Nanobody variants against a zinc-binding CMP/dCMP deaminase

Target deaminase: METDTGFKAALEEAQKGSDEGGVPIGAALVAADGKVLGRGHNMRIQKSSATLHAEISALENAGRLSAASYRGATMYTTLSPCDMCTGACIMYKIKRVVIGMILPAFSLLPC

Starting nanobody, numbered sequentially along the chain: QVQLQESGGGLVQPGGSLRLSCAASGTTLFTYGTGWYRQAPGKERELVASIWIYDITLYAESVEGRFTISRDNVKNTLYLQMNSLKPEDTAMYYCRDLLYNSWGQGTQVTVSS

Here is the predicted structure of the unmutated complex.
């Protein structure tokens, strides 16, 4: 994971979210060719949103893309996705998820 | 909750070096994200450097190439090696653990001719 552009983008988002006073969780959606399609961070605090997790933010920030755009894409996330975010990846047919850290069943941080 | 204590600040000439340390008390390992911030008089606090999982580092543009963040998981200690110091690096330096959102009390760095 040393210099992976997608994972570094996710970490940059986690840093930005934390500096905004929010939860330090970031994500990046990266196309098969390595291009960042969208990136985002958890917006629970910033937008008073229980569902705008980092992965969801990255998907929304990518915009409406063709189904082909998601083929072979990777979702990078700094923390393991919850069931909601996993379901979103399944619905988008994003088959590869790279996770920075997996926390025990009860985390101090929301997904 | 993690308690953090910075050390290693001081007065140094331009071009000099200092090494800051941040010791964590408690059971936390620096495994997710932790970093150094600074605040000069009359300015807002800014990120200097952070180190994340897999030792991935982020640096403010103003310090890249001159400062190096590192950690020692055995000693539960975060470091900031500061080289080629400039007067504009003068500030109170704080360490922060992002998982617990904990801050140290700060250590002063003064770079003056």
């Amino acid at each position: 994971m040393e210099t992976d552009t997608g994972f570094k983008a996710a970490l940059e988002e986690a840093q930005k979210g934390s500096d905004e006073g929010g939860v330090p969780i970031g994500a990046a959606l990266v196309a098969a060719d390595g291009k960042v399609l969208g990136r985002g961070h958890n917006m629970r605090i910033q937008k008073s949103s229980a569902t705008l997790h980092a992965e969801i933010s990255a998907l929304e920030n990518a915009g409406r893309l063709s189904a082909a755009s998601y083929r072979g894409a990777t979702m990078y996330t700094t923390l393991s996705p919850c069931d909601m975010c996993t379901g979103a990846c399944i619905m988008y047919k994003i088959k590869r998820v790279v996770i920075g850290m997996i926390l025990p069943a009860f985390s101090l941080l929301p997904c | 909750q993690v308690q953090l204590q910075e050390s290693g600040g001081g007065l140094v000439q331009p071009g000099g070096s200092l090494r800051l340390s941040c010791a964590a008390s408690g059971t936390t390992l620096f495994t997710y994200g932790t970093g150094w911030y600074r605040q000069a008089p009359g300015k807002e606090r800014e990120l200097v450097a952070s180190i994340w999982i897999y030792d991935i580092t982020l640096y403010a543009e103003s310090v890249e190439g001159r400062f190096t963040i590192s950690r020692d998981n055995v000693k539960n200690t975060l470091y900031l090696q500061m080289n080629s110091l400039k007067p504009e690096d003068t500030a109170m330096y704080y360490c922060r653990d992002l998982l617990y959102n904990s801050w140290g009390q700060g250590t002063q760095v003064t770079v003056s001719s």

All structures and outcomes here were computed rather than measured, and real binding may differ.

1. Benchmarked against the starting design, the F30H+L98I variant ranked higher for predicted binding. In the binder's CDR1, F30 had made no steady contact, whereas H30 packed against target M101. In CDR3, I98 lay against target P24, as leucine had. The new contact was a plausible source of the gain, though neither change was tested alone. This variant became the running best.

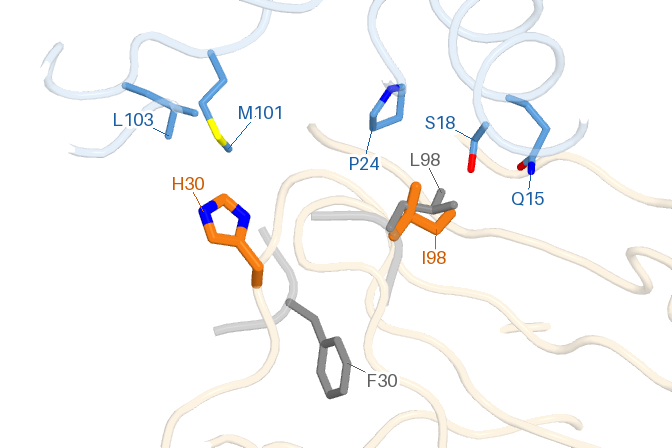
F30H and L98I near target P24 and M101, with old side chains in gray, new ones in orange and target residues in blue. Dashes in these pictures mark polar contacts in a single prediction; the discussion ignores those that don't recur across predictions.

2. In the I53F+L99I variant, the modelled interaction with the target was weakened. In CDR2, F53 kept isoleucine's contacts with target F7, G100 and M101 and added L11 and T78, while binder I99 reached target L109. However, binder Y32 lost target L79, and binder W52 lost its hydrogen bond to target Q15. The larger ring may have nudged its neighbors out of place. Neither change was kept.

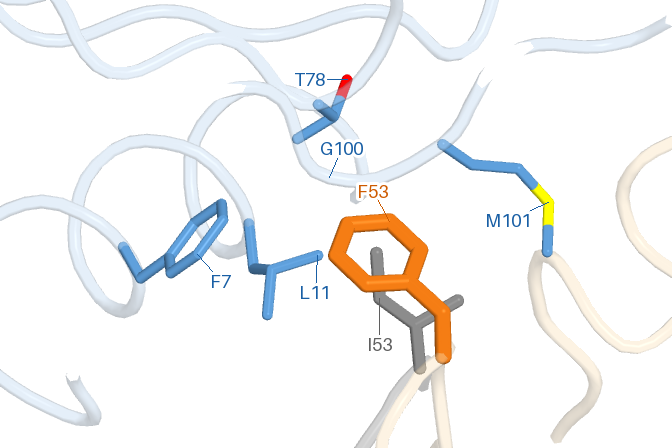
I53F among target F7, L11, T78, G100 and M101.

3. The call for T57P+L99M was that predicted binding went up. Binder L99 had only grazed target P24 and L103, while the longer, flexible methionine settled against target L109. Proline at CDR2 position 57 brushed target K8 as lightly as threonine had, so any benefit may have come from stiffening the backbone. Both changes joined the running best.

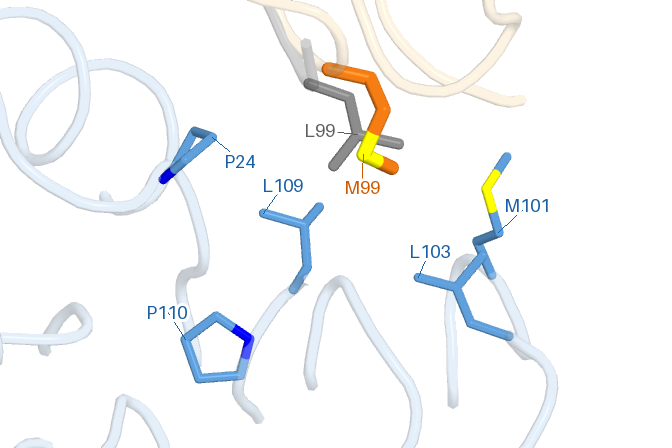
L99M near target P24, L103 and L109.

4. Y32S+R96K was likely a large setback. In CDR1, Y32 had packed against target P24, T78, L79 and M101 and hydrogen-bonded to T78 and the P24 backbone. Serine, probably too short, held none of these. Binder H30 also lost target M101, and binder Y54 lost its bond to the target G100 backbone. In CDR3, K96 kept arginine's hydrogen bond to target S18, which made the missing tyrosine the likelier cause.

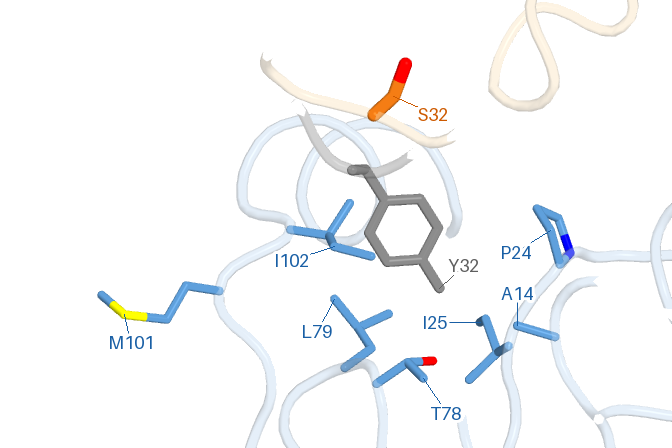
Y32S near target P24, T78, L79 and M101.

5. For the Y32R+L58I variant, expected binding was far weaker than the running best's. R32 found no steady contact, its charge presumably ill suited to a largely nonpolar pocket. In CDR2, I58 kept target E12 but traded K8 and Q15 for L11. Binder I56 and M99 each gained a contact, but binder H30 and I53 both left target M101, and the W52 hydrogen bond disappeared.

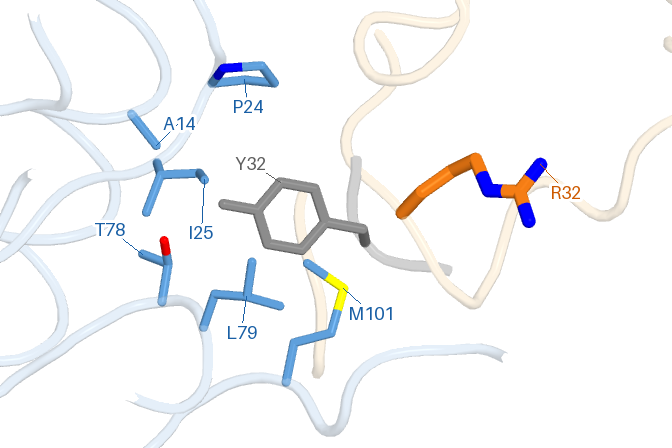
Y32R near target P24, T78, L79 and M101.

6. The Y32L+L58W variant's predicted affinity decreased sharply. No reliable binding arrangement emerged, so the new contacts could not be read. Leucine at 32 was hydrophobic but lacked tyrosine's flat ring and hydroxyl. Tryptophan at 58 may also have been too bulky where leucine had rested against target K8, E12 and Q15.

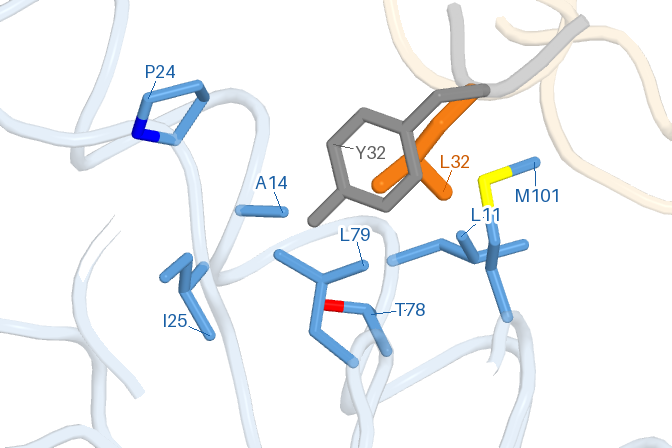
Y32L laid onto the earlier design's pose, near target P24, T78, L79 and M101.

7. Set against the running best, Y32Q+P57E ranked far lower for predicted binding, and its placement on the target was uncertain. Glutamine could form hydrogen bonds, but probably could not reproduce the ring's packing. Glutamate at 57 offered a negative charge near target K8, yet there was no basis for inferring a salt bridge.

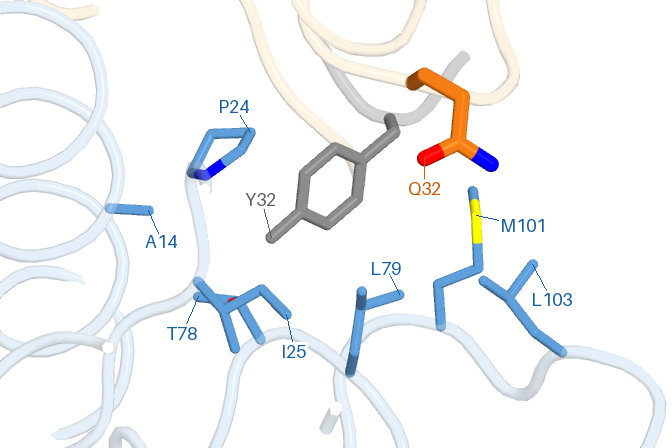
Y32Q laid onto the earlier design's pose, near target P24, T78, L79 and M101.

8. In the Y32W+M99A variant, the computed interaction was greatly weakened. W32 packed against target T78, L79, M101 and L103, but lost P24 and both of tyrosine's hydrogen bonds. Binder A99 no longer reached target L109, and binder H30 lost target M101. An aromatic ring alone seemed insufficient at 32, although the shortened side chain at 99 may have shared the blame.

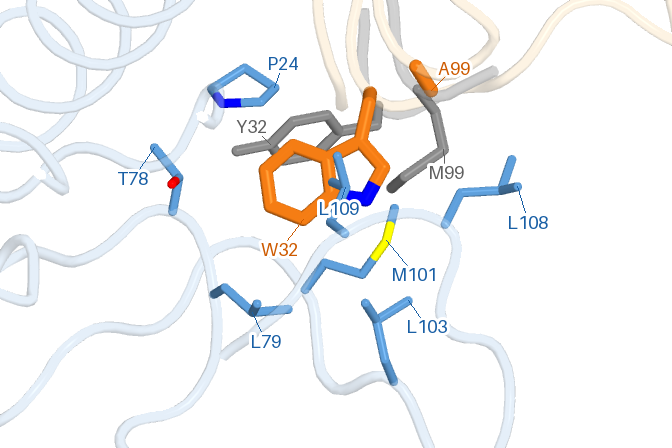
Y32W and M99A near target P24, T78, L79, M101 and L109.

9. For T31I+Y32D, the call was a steep drop in predicted binding, with no dependable model of the complex. Binder T31 had only skimmed target M101, so it had little contact to lose. Aspartate at 32 put a short, charged side chain in place of a well-packed ring, which was probably the costlier change.

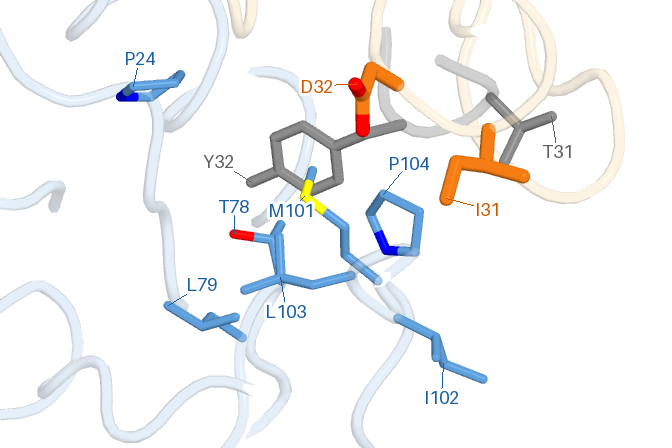
T31I and Y32D near target P24, T78, L79 and M101.

10. W52Y+R96K was likely a major setback, and the binder could not be placed with confidence. In CDR2, W52 had covered L11, A14 and Q15 on the target's helix and hydrogen-bonded to Q15. Tyrosine's smaller ring may have covered this surface poorly. K96 had kept its bond to target S18 in variant 4, but both variants carrying it fared badly, so it could not be cleared.

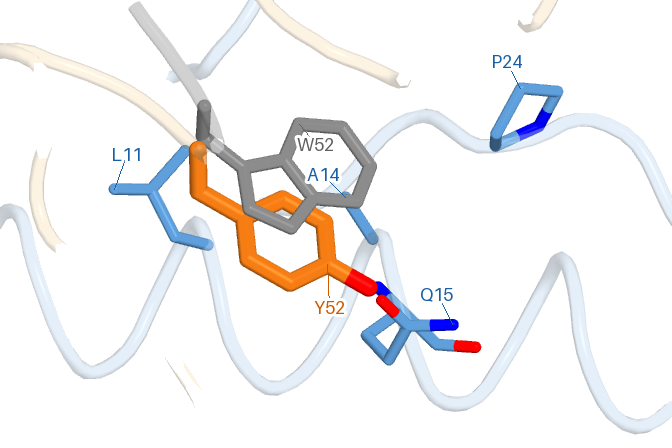
W52Y laid onto the earlier design's pose, near target L11, A14 and Q15.

11. Binding of the I56M+I98W variant was expected to be much weaker than the running best's. Binder I56 had packed against target F7 and L11, and binder I98 against target P24. Methionine was more flexible and tryptophan much larger than the isoleucines they replaced. Either could have spoiled a close fit, but the modelled complex was too uncertain to tell.

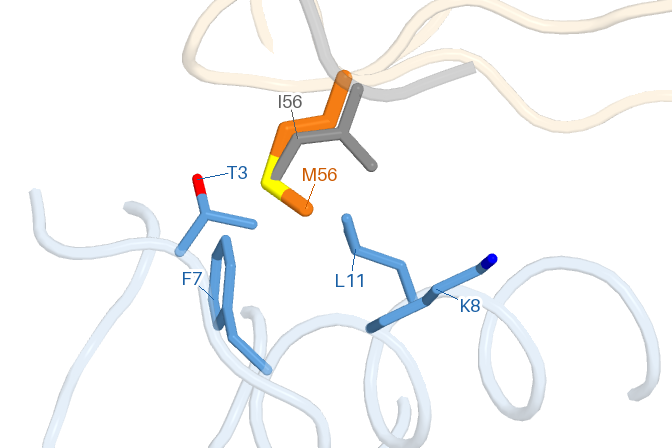
I56M near target F7, K8 and L11.

12. The T31Y+T34M variant's computed affinity fell substantially. Binder Y31 packed against target M101, which threonine had hardly reached, but binder H30 lost that same partner. Binder L58 also lost its packing on target Q15, and W52 its hydrogen bond there. CDR1 position 34 made no steady contact with either side chain. The new ring may have displaced H30 and shifted the binder.

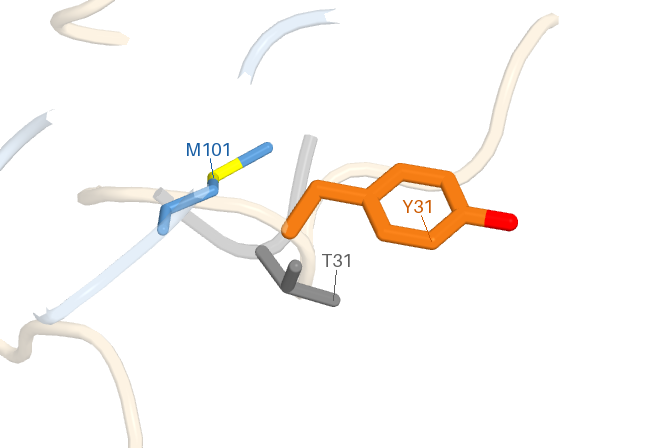
T31Y beside target M101.

13. Compared with the running best, I53V+L58F ranked far lower for predicted binding and gave no trustworthy pose. Binder I53 had bridged target F7 and L11 on the helix and G100 and M101 on a loop. Valine, one carbon smaller, may have left a gap, while phenylalanine at 58 may have crowded the helix.

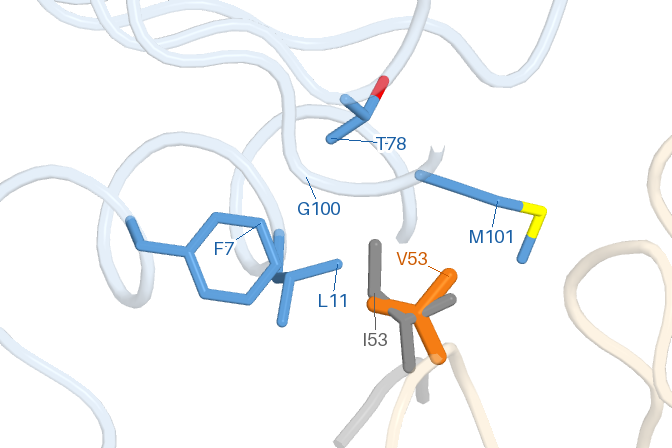
I53V among target F7, L11, G100 and M101.

14. In the T28P+I53S variant, the predicted interaction was weakened. CDR1 position 28 had no steady target contact before or after. Small, polar S53 only grazed target F7, G100 and M101 and lost L11, and neighboring binder Y54 lost its bond to the target G100 backbone. Lost hydrophobic packing was the likely cost. Since serine here did less harm than variant 13, L58F may have driven much of that larger drop.

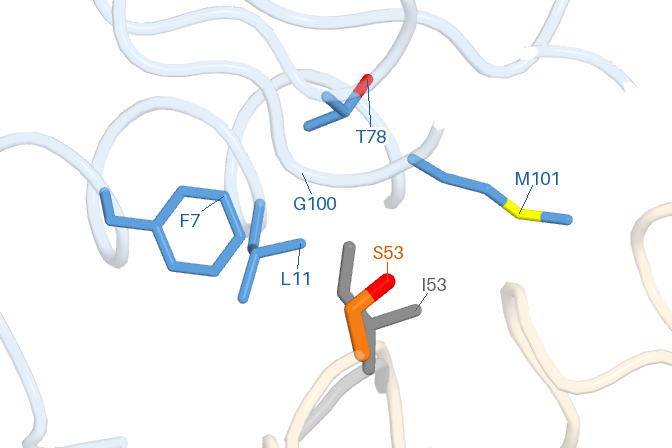
I53S among target F7, L11, G100 and M101.

15. The call for Y54G+L58V was that modelled binding went down. Glycine in CDR2 gave up tyrosine's packing on target F7 and its hydrogen bond to the G100 backbone. The shorter binder V58 kept target Q15 but lost K8 and E12. The binder's P57 backbone gained a hydrogen bond to target K8 while W52 lost its own to Q15. Both changes removed packing surface, which probably explained the decline.

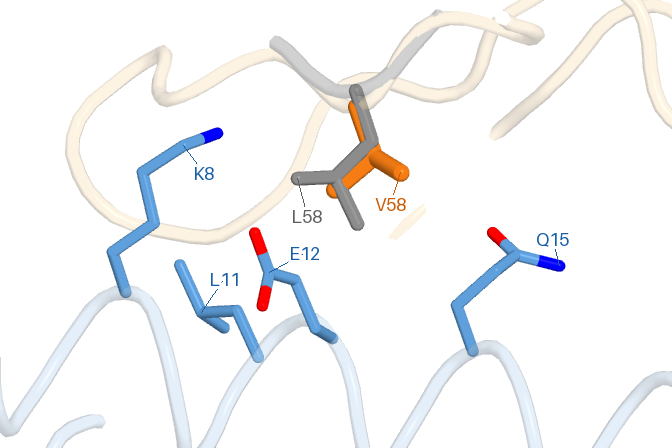
L58V near target K8, E12 and Q15.

16. T34M+Y100R was likely a wash, and the running best stayed as it was. Neither binder position, 34 in CDR1 or 100 in CDR3, made steady target contact before or after. The hydrogen bonds from binder W52 and Y54 both vanished, suggesting that they were not essential. The apparent tolerance of T34M also pointed to T31Y as the main problem in variant 12.

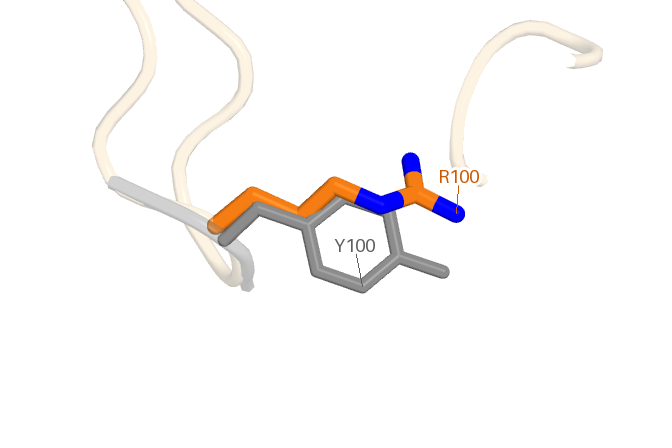
Y100R on the binder, with no target residue close enough to be drawn.

17. For L58N+I98T, expected binding was far below the running best's, and no convincing complex formed in the model. Both changes made a hydrophobic side chain smaller and more polar. Binder L58 had probably used the carbon-rich stems of target K8, E12 and Q15, and binder I98 the ring of target P24. Asparagine and threonine would suit such surfaces less well.

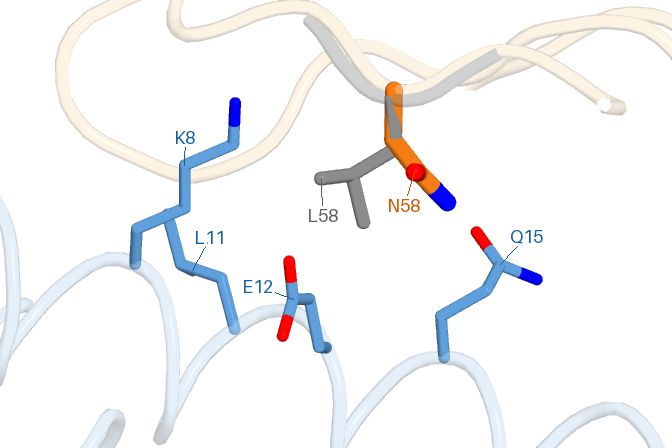
L58N laid onto the earlier design's pose, near target K8, E12 and Q15.

18. The T31M+R96S variant's predicted affinity decreased steeply, and its pose was unresolved. Serine was probably too short to keep the hydrogen bond from binder R96 to target S18, and it removed a positive charge near target D19, arginine's salt-bridge partner in the starting design. Methionine at 31 may also have crowded the binder's CDR1 against target M101.

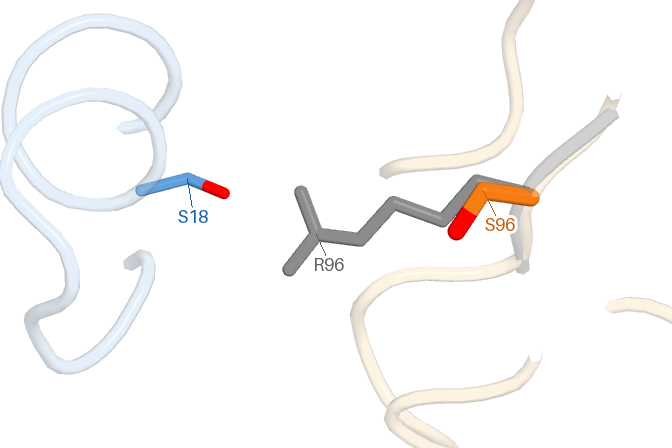
R96S laid onto the earlier design's pose, near target S18.

19. Benchmarked against the running best, H30M+M99I ranked lower for predicted binding. Binder M30 made no steady contact, giving up histidine's packing on target M101, and binder I99 packed against target L108 instead of L109. Both positions thus lost contacts gained in earlier improvements, though their shares of the decline could not be separated. Neither change was kept.

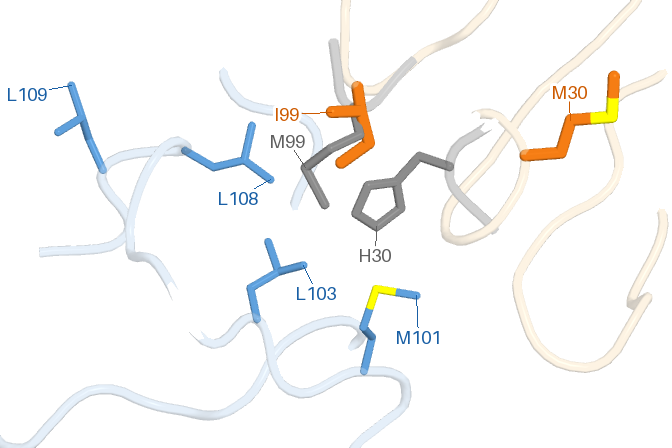
H30M and M99I near target M101, L108 and L109.

The best design overall was variant 3, carrying F30H+T57P+L98I+L99M. It ranked far above the start for predicted binding, with moderate confidence in its modelled interface.

Final sequence: QVQLQESGGGLVQPGGSLRLSCAASGTTLHTYGTGWYRQAPGKERELVASIWIYDIPLYAESVEGRFTISRDNVKNTLYLQMNSLKPEDTAMYYCRDIMYNSWGQGTQVTVSS

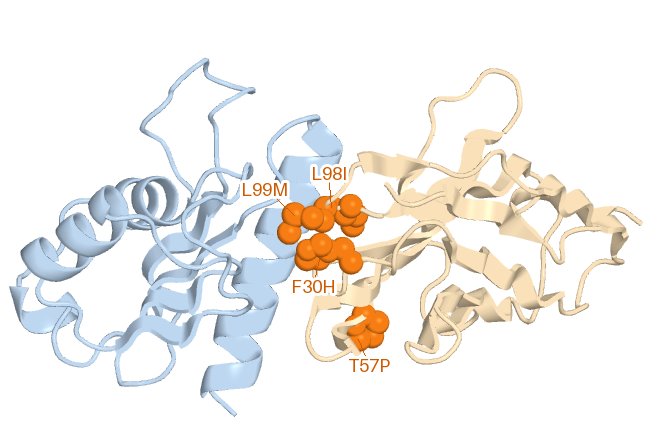
The final complex, with the target in pale blue, the binder in pale orange and the side chains that differ from the start as orange spheres.

Because changes came in pairs, the preferences at single positions remained inferences. The predictions most clearly favored tyrosine at binder position 32, with a ring to pack among target P24, T78, L79 and M101 and a hydroxyl for hydrogen bonding. Every variant that replaced it fared far worse, whether the substitute was small, charged, polar, aliphatic or a larger aromatic.

Along the target's helix, the predictions favored closely fitted hydrophobic side chains on the binder: broad W52 over L11, A14 and Q15, branched I53 and I56 against F7 and L11, aromatic Y54 on F7, and L58 along K8, E12 and Q15. Binder R96 supplied a long polar reach to target S18. Framework residues Y37, L47 and S50 also met target Q15, but were never varied. On the target's loops, the favored binder residues were H30 against M101, I98 against P24 and flexible M99 against L109, accompanied by proline at binder position 57.

The predictions argued against replacing binder Y32, shrinking the hydrophobic CDR2 side chains or making them polar, and adding bulk at binder positions 31, 53, 58 or 98. Extra contacts did not pay off in variants where neighboring residues lost theirs.